# A nanobody against a Rudiviridae Holliday junction resolvase

The target is a Holliday junction resolvase from Rudiviridae.

Target sequence: MKNFRASGKYYEYKALDFLKQNGFFALRIPVSGTGKQPLPDIIAVRENTIYPIEVKSTSKNRIVIDDFQINKLFEFCKILSFCNCKPAILVFFKKYKNVILQEVYRNERTEIYFKK

Starting nanobody, numbered sequentially rather than by an antibody scheme: QVQLVESGGGLVQAGGSLRLSCAASGFSVSTNVMAWYRQAPGKEREWVAAIDGRSGSTRYADSVKGRFTISRDNAKNTVYLQMNSLKPEDTAVYYCNVLKDNRGRIAQQYWGQGTQVTVSA

The predicted pose of the binder on its target:
């Protein structure tokens, strides 16, 4: 099992800046700490779509996203039932100094990889 | 294949102006968010400005507002950064960037090679 330190507050702020710089209106949701509510790290909007986003970072060229994390984002979308809500993961690939923003779906294995 | 080629950098005195160009291929600037970043020696790469290809709306870092203007020419598939009232602290390598959707569900950054801007006191 790969054991990197959690992304932490630093990468959440980097993600917020990245999203705003790329045309999203974005807000960081402070860490609840409990996990009781299905709150994403960031909520972002561009055009007519709302993106609940989890932020990850890795030193590798790939990361597998736990179904629990994906389901959490879809649970958040339920409160936005009148909106186009698209869960996504934003991954900082630290070694490559690059990022991927990828939409995710229920019942799919989600592997996010960086290929130059 | 995505490719970004910057040009227009050089040496200029403080208070002067430069215009950077970014020629894009493999995608259309008219449907993507294009941005300029810069990196001074020993510092992290920082965002400077962006233009939304669809709407034409622009955004700027506070440090450059009122001095820099991002624009585009869709026919030439090119993005520009007009830099006026340059200061020594604007000295950096300037990079063109796009956040491009590669497969309809994935957005990834692509970078140019950069162009050096040096502002002398």
């Amino acid at each position: 099992m790969k054991n990197f330190r959690a992304s932490g507050k630093y990468y959440e702020y980097k993600a917020l800046d990245f999203l705003k710089q790329n045309g999203f209106f974005a807000l960081r949701i402070p860490v609840s700490g409990t996990g009781k509510q299905p709150l994403p790290d960031i909520i972002a909007v561009r055009e007519n779509t709302i993106y609940p986003i989890e932020v990850k970072s890795t030193s590798k060229n790939r990361i597998v996203i736990d179904d629990f994390q994906i389901n959490k984002l879809f649970e958040f979308c339920k409160i936005l039932s009148f909106c186009n809500c698209k869960p996504a993961i934003l991954v900082f690939f630290k070694k490559y100094k690059n990022v991927i923003l990828q939409e995710v779906y229920r019942n799919e294995r989600t592997e996010i990889y960086f290929k130059k | 294949q995505v490719q970004l080629v910057e040009s227009g950098g050089g040496l200029v005195q403080a208070g002067g102006s430069l215009r950077l160009s970014c020629a894009a291929s493999g995608f259309s600037v008219s449907t993507n968010v294009m941005a300029w970043y810069r990196q001074a020696p020993g510092k992290e790469r920082e965002w400077v400005a962006a233009i939304d290809g669809r709407s034409g709306s622009t955004r700027y870092a506070d440090s450059v507002k009122g001095r820099f203007t991002i624009s585009r020419d869709n026919a030439k598939n090119t993005v520009y950064l007009q830099m006026n009232s340059l200061k020594p602290e604007d000295t950096a390598v300037y990079y063109c960037n796009v956040l491009k959707d590669n497969r309809g569900r994935i957005a990834q950054q692509y970078w140019g090679q950069g162009t050096q801007v040096t502002v002398s006191a």

The structures and outcomes here are a model's predictions, plausible but never checked by measurement.

## The target's strand and helix

The first mutant carries A107P in the binder's CDR3, where alanine makes a backbone-to-backbone hydrogen bond with L101, on a target strand. It is far less likely to bind than the starting design, by the model. No reliable pose emerges. Proline lacks an amide hydrogen and restricts the backbone, so it probably disrupts this pairing.

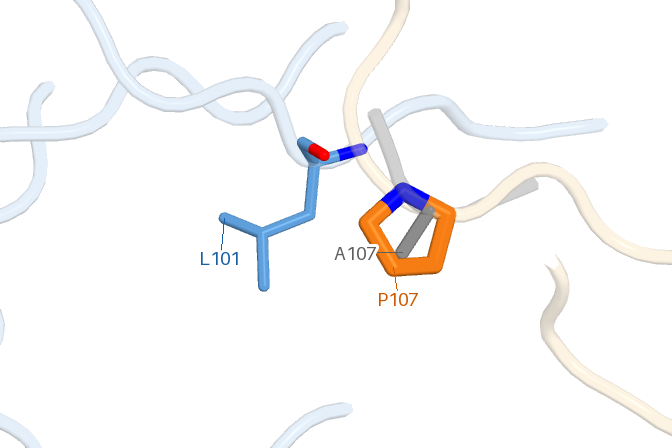
A107P laid onto the earlier pose near target L101, with the old side chain gray, the new one orange and target residues blue. Each close-up shows one of several predicted models, with close polar atoms joined by dashes; the text goes by what most predictions agree on, which may be fewer bonds.

In CDR1, V33N replaces a valine that rests against N22 of a target helix. The mutation is expected to hurt. The model cannot place the binder with confidence, perhaps because a polar amide is a poor substitute for valine's compact, nonpolar surface.

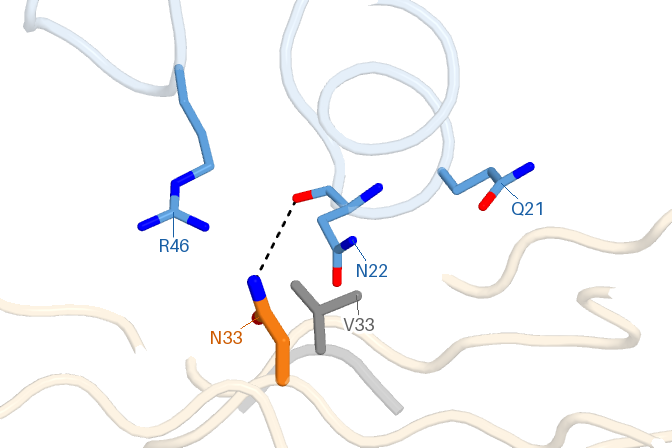
V33N with target Q21, N22 and R46.

Next, R59Y and R105M come together. The binder's R59, in CDR2, hydrogen-bonds to the backbone of target K20, while its R105, in CDR3, lies against target Y105. The pair is expected to hurt badly. The binding mode becomes uncertain, and the effects of the two mutations cannot be separated.

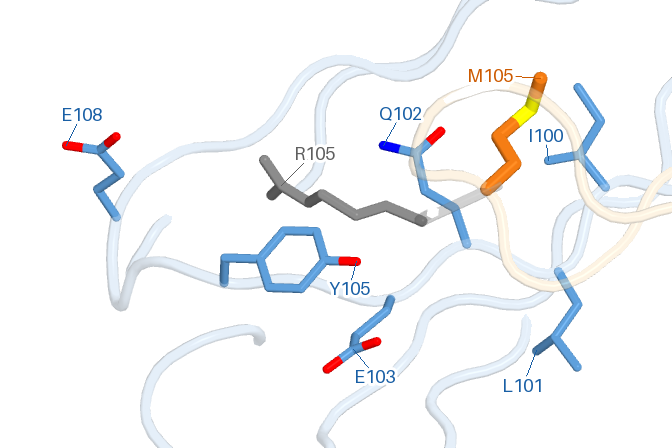
R105M with target residues including Q102, E103 and Y105.

## The two ends of CDR3

R105Y changes only the arginine that touches target Y105. By the model, this mutant is less likely to bind. The new tyrosine contacts target Q102 instead, which suggests that its rigid ring does not settle where the flexible arginine does.

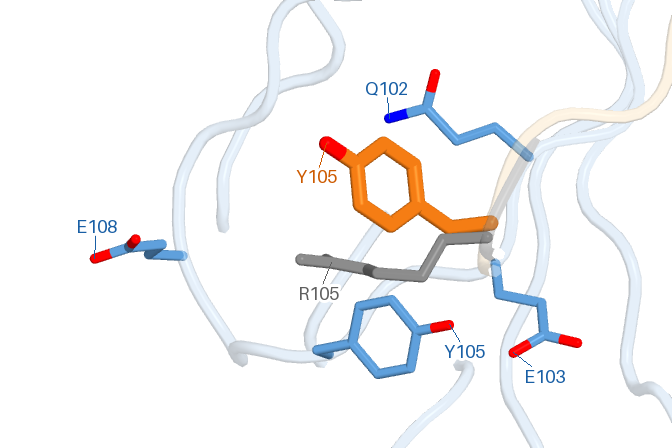
R105Y with target Q102, E103, Y105 and E108.

N97Y alters the base of CDR3, where the binder's asparagine has no consistent contact with the target. It is expected to hurt. No dependable pose results, and there is no lost contact to explain why; a large ring here may disturb the loop's footing.

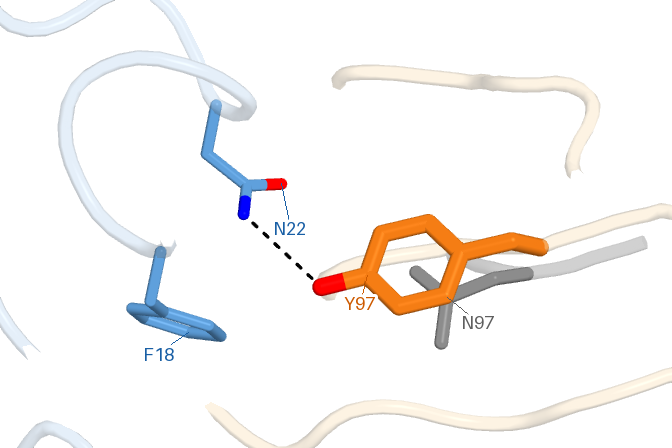
N97Y with target F18 and N22.

With R105V, the arginine against target Y105 gives way to a short, branched side chain. This mutant is less likely to bind, by the model. Valine touches target I100 and Q102, so, as with tyrosine, the loop may be sitting differently along the strand.

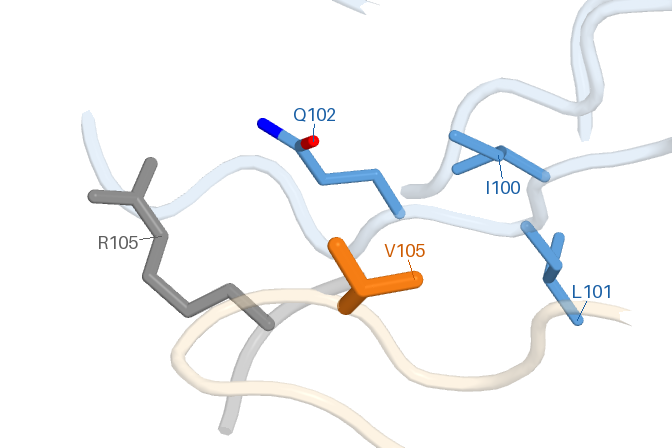
R105V with target I100, L101 and Q102, the old binder laid onto the new pose.

## CDR2 and the end of the helix

R59I replaces the binder arginine that hydrogen-bonds to the backbone of target K20. The change is expected to hurt. Isoleucine leans on target Q21, but its side chain has no hydrogen-bond donor, which the carbonyls at the end of a helix probably call for.

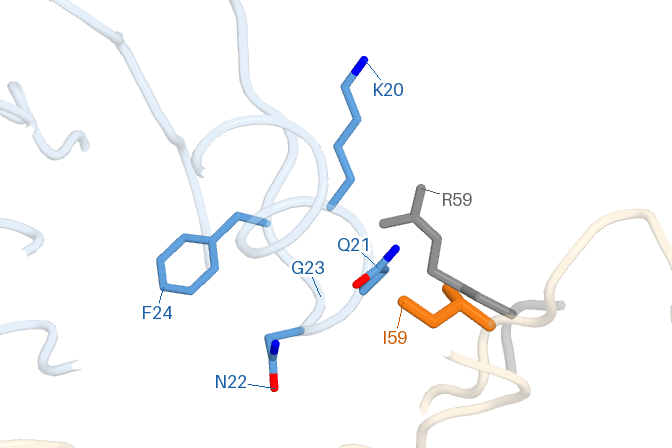
R59I with target K20 through F24.

Also in CDR2, A50L enlarges an alanine that only grazes target Q21. The model makes this mutant less likely to bind. Leucine now presses on Q21, while binder R59 gains contacts with target G23 and F25 and a hydrogen bond to the G23 backbone. The extra bulk may nudge the binder into a less favorable position.

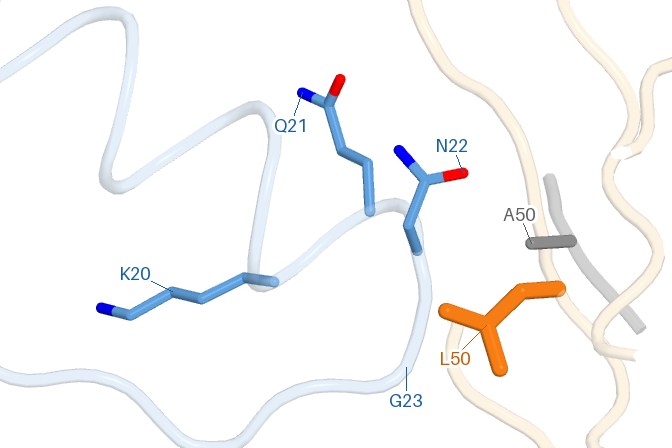
A50L with target K20, Q21, N22 and G23.

## CDR3 along the strand

Q108F puts an aromatic ring where the binder's glutamine lies against target I100 and F114. It is expected to hurt severely. The model finds no convincing pose. Those hydrophobic neighbors look inviting, but the site may need a slimmer or more polar side chain.

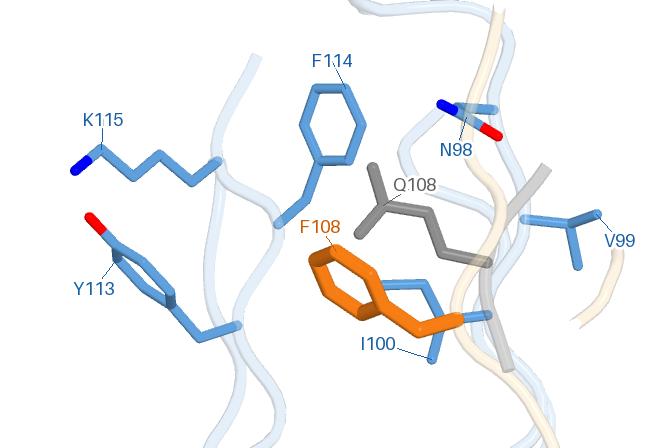
Q108F with target residues including I100, F114 and K115.

The next mutant combines L99N and R105I. Binder L99 contacts F18 and N22 on the target helix, and binder R105 contacts target Y105. By the model, it is far less likely to bind. Its placement is unresolved. Losing a nonpolar partner for F18 could matter, but so could a branched residue at 105, as valine suggests.

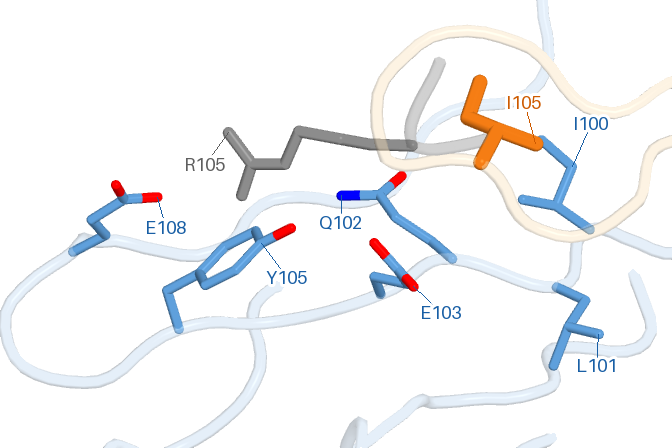
R105I laid onto the earlier pose, with target residues including Q102, E103 and Y105.

A107I and Q109H change two binder residues along the strand. A107 pairs with the backbone of target L101, while Q109 touches target F18 and hydrogen-bonds through its backbone to N98. Together they are expected to hurt greatly. No trustworthy pose remains. Either side chain might crowd the pairing, and neither is tested alone.

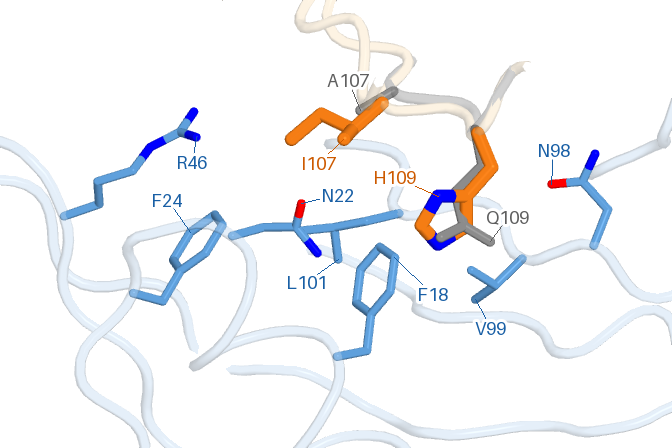
Q109H and A107I with target residues including F18, N98, V99 and L101.

## Side chains facing the helix and strand

R59W and A107M replace the binder arginine bonded to the backbone of target K20 and the alanine paired with target L101. This mutant is more likely to bind, by the model, and becomes the running best, carrying both mutations forward.

W59 hydrogen-bonds to the backbones of target K20 and Q21 and covers Q21, N22 and G23. M107 keeps the backbone bond and adds packing against L101. Tryptophan offers both a donor and a broad face, which plausibly suits the helix end, though this mutant alone cannot apportion the credit.

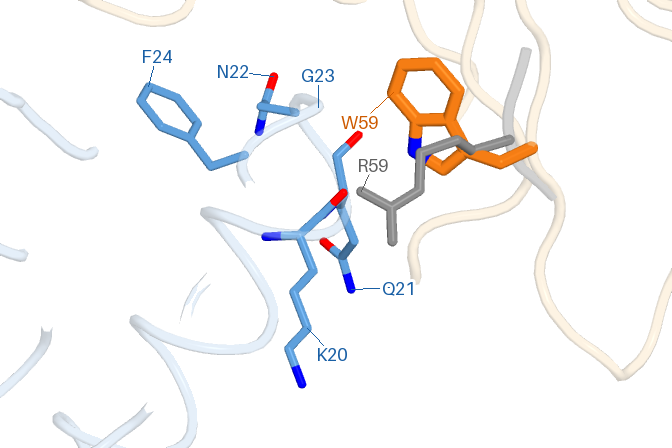
R59W with target K20 through F24.

On that background, M107S shortens the methionine that both packs and pairs with target L101. It is expected to make little difference, so methionine stays. Serine loses the packing but keeps the backbone bond, and binder Q108 gains a hydrogen bond to the backbone of target K115. Methionine's packing thus seems dispensable, pointing to W59 as the likelier source of the previous gain.

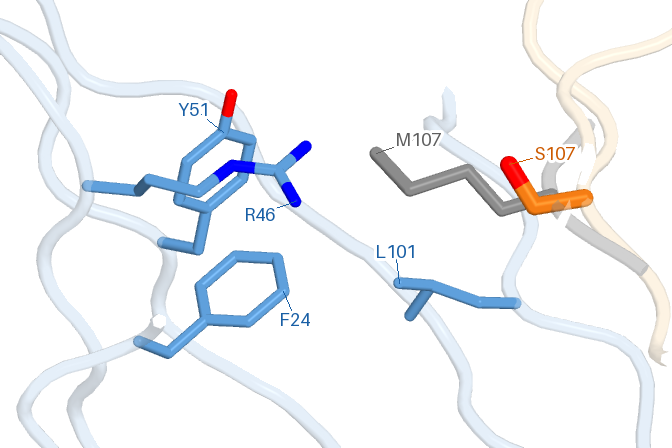
M107S with target F24, R46, Y51 and L101.

R105G removes a binder side chain altogether. In the running best, this arginine lies against target Y105 and makes a backbone-to-backbone hydrogen bond with target E103. The mutation is expected to help, and it is kept. Glycine retains the E103 bond and gives up the Y105 contact, so losing that contact probably does not explain the tyrosine and valine results. Glycine's freedom may let the loop meet the strand with less strain.

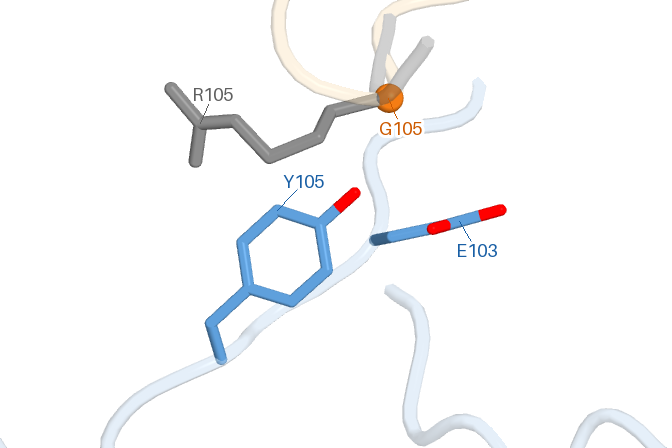
R105G with target E103 and Y105.

A50V, made on the new running best, revisits the binder alanine that just brushes target Q21. This mutant is far less likely to bind, by the model. Valine packs against Q21, and framework E44 gains a hydrogen bond to target Y10. As with leucine, added bulk comes with changed contacts elsewhere, suggesting that there is little room here.

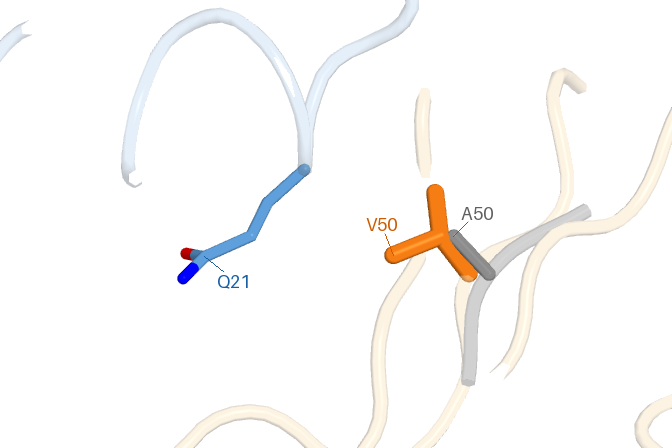
A50V with target Q21.

L99F enlarges the binder leucine that rests on target F18 and N22. The mutation is expected to help, and it joins the running best. Phenylalanine keeps both contacts and also reaches target L101, while binder Q109 gains a hydrogen bond to the backbone of target V99. The ring probably fills the space between helix and strand more completely.

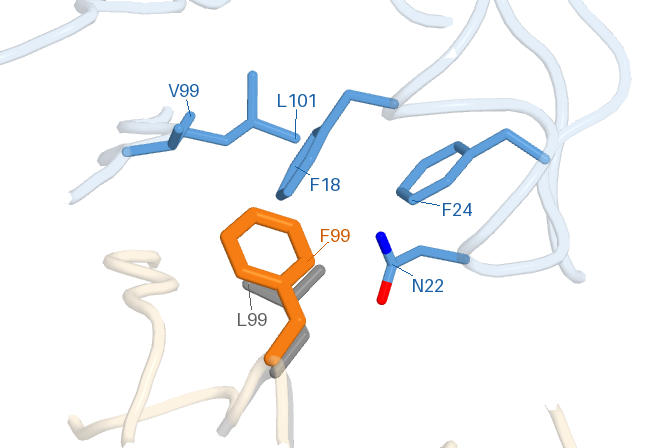
L99F with target F18, N22, F24, V99 and L101.

## The whole interface

The best design overall carries R59W, L99F, R105G and A107M. By the model, it is far more likely to bind than the starting nanobody, and its interface is predicted with confidence.

Final sequence: QVQLVESGGGLVQAGGSLRLSCAASGFSVSTNVMAWYRQAPGKEREWVAAIDGRSGSTWYADSVKGRFTISRDNAKNTVYLQMNSLKPEDTAVYYCNVFKDNRGGIMQQYWGQGTQVTVSA

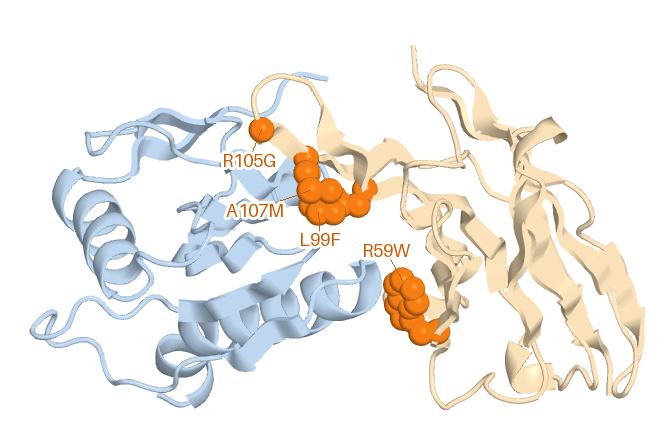
The final complex, with the target pale blue, the binder pale orange and the side chains that differ from the start as orange spheres.

The predictions favor a binder that holds the target's strand and helix together. Along the strand, CDR3 uses its backbone: G105 pairs with target E103, M107 with L101, and Q109 bonds to N98 and V99. Glycine is the preferred residue tried at 105, while 107 accepts methionine or serine. Binder I106 rests on target Q102, and Q108 on I100.

At the helix, the predictions favor an aromatic ring at binder 99, spanning target F18, N22 and L101, and a broad hydrogen-bond donor at 59, tryptophan, facing K20 through G23. Binder V33 and W47 supply packing against target N22 and Q21. The unmutated binder R54 also forms a salt bridge with target E47, though its importance is untested.

The predictions argue against proline at binder 107, the larger side chains tried at 50, aromatic rings at 97 and 108, asparagine at 33, isoleucine at 59, and tyrosine or valine at 105. A new contact alone is a poor guide here, since several mutants gain one and are still less likely to bind, by the model.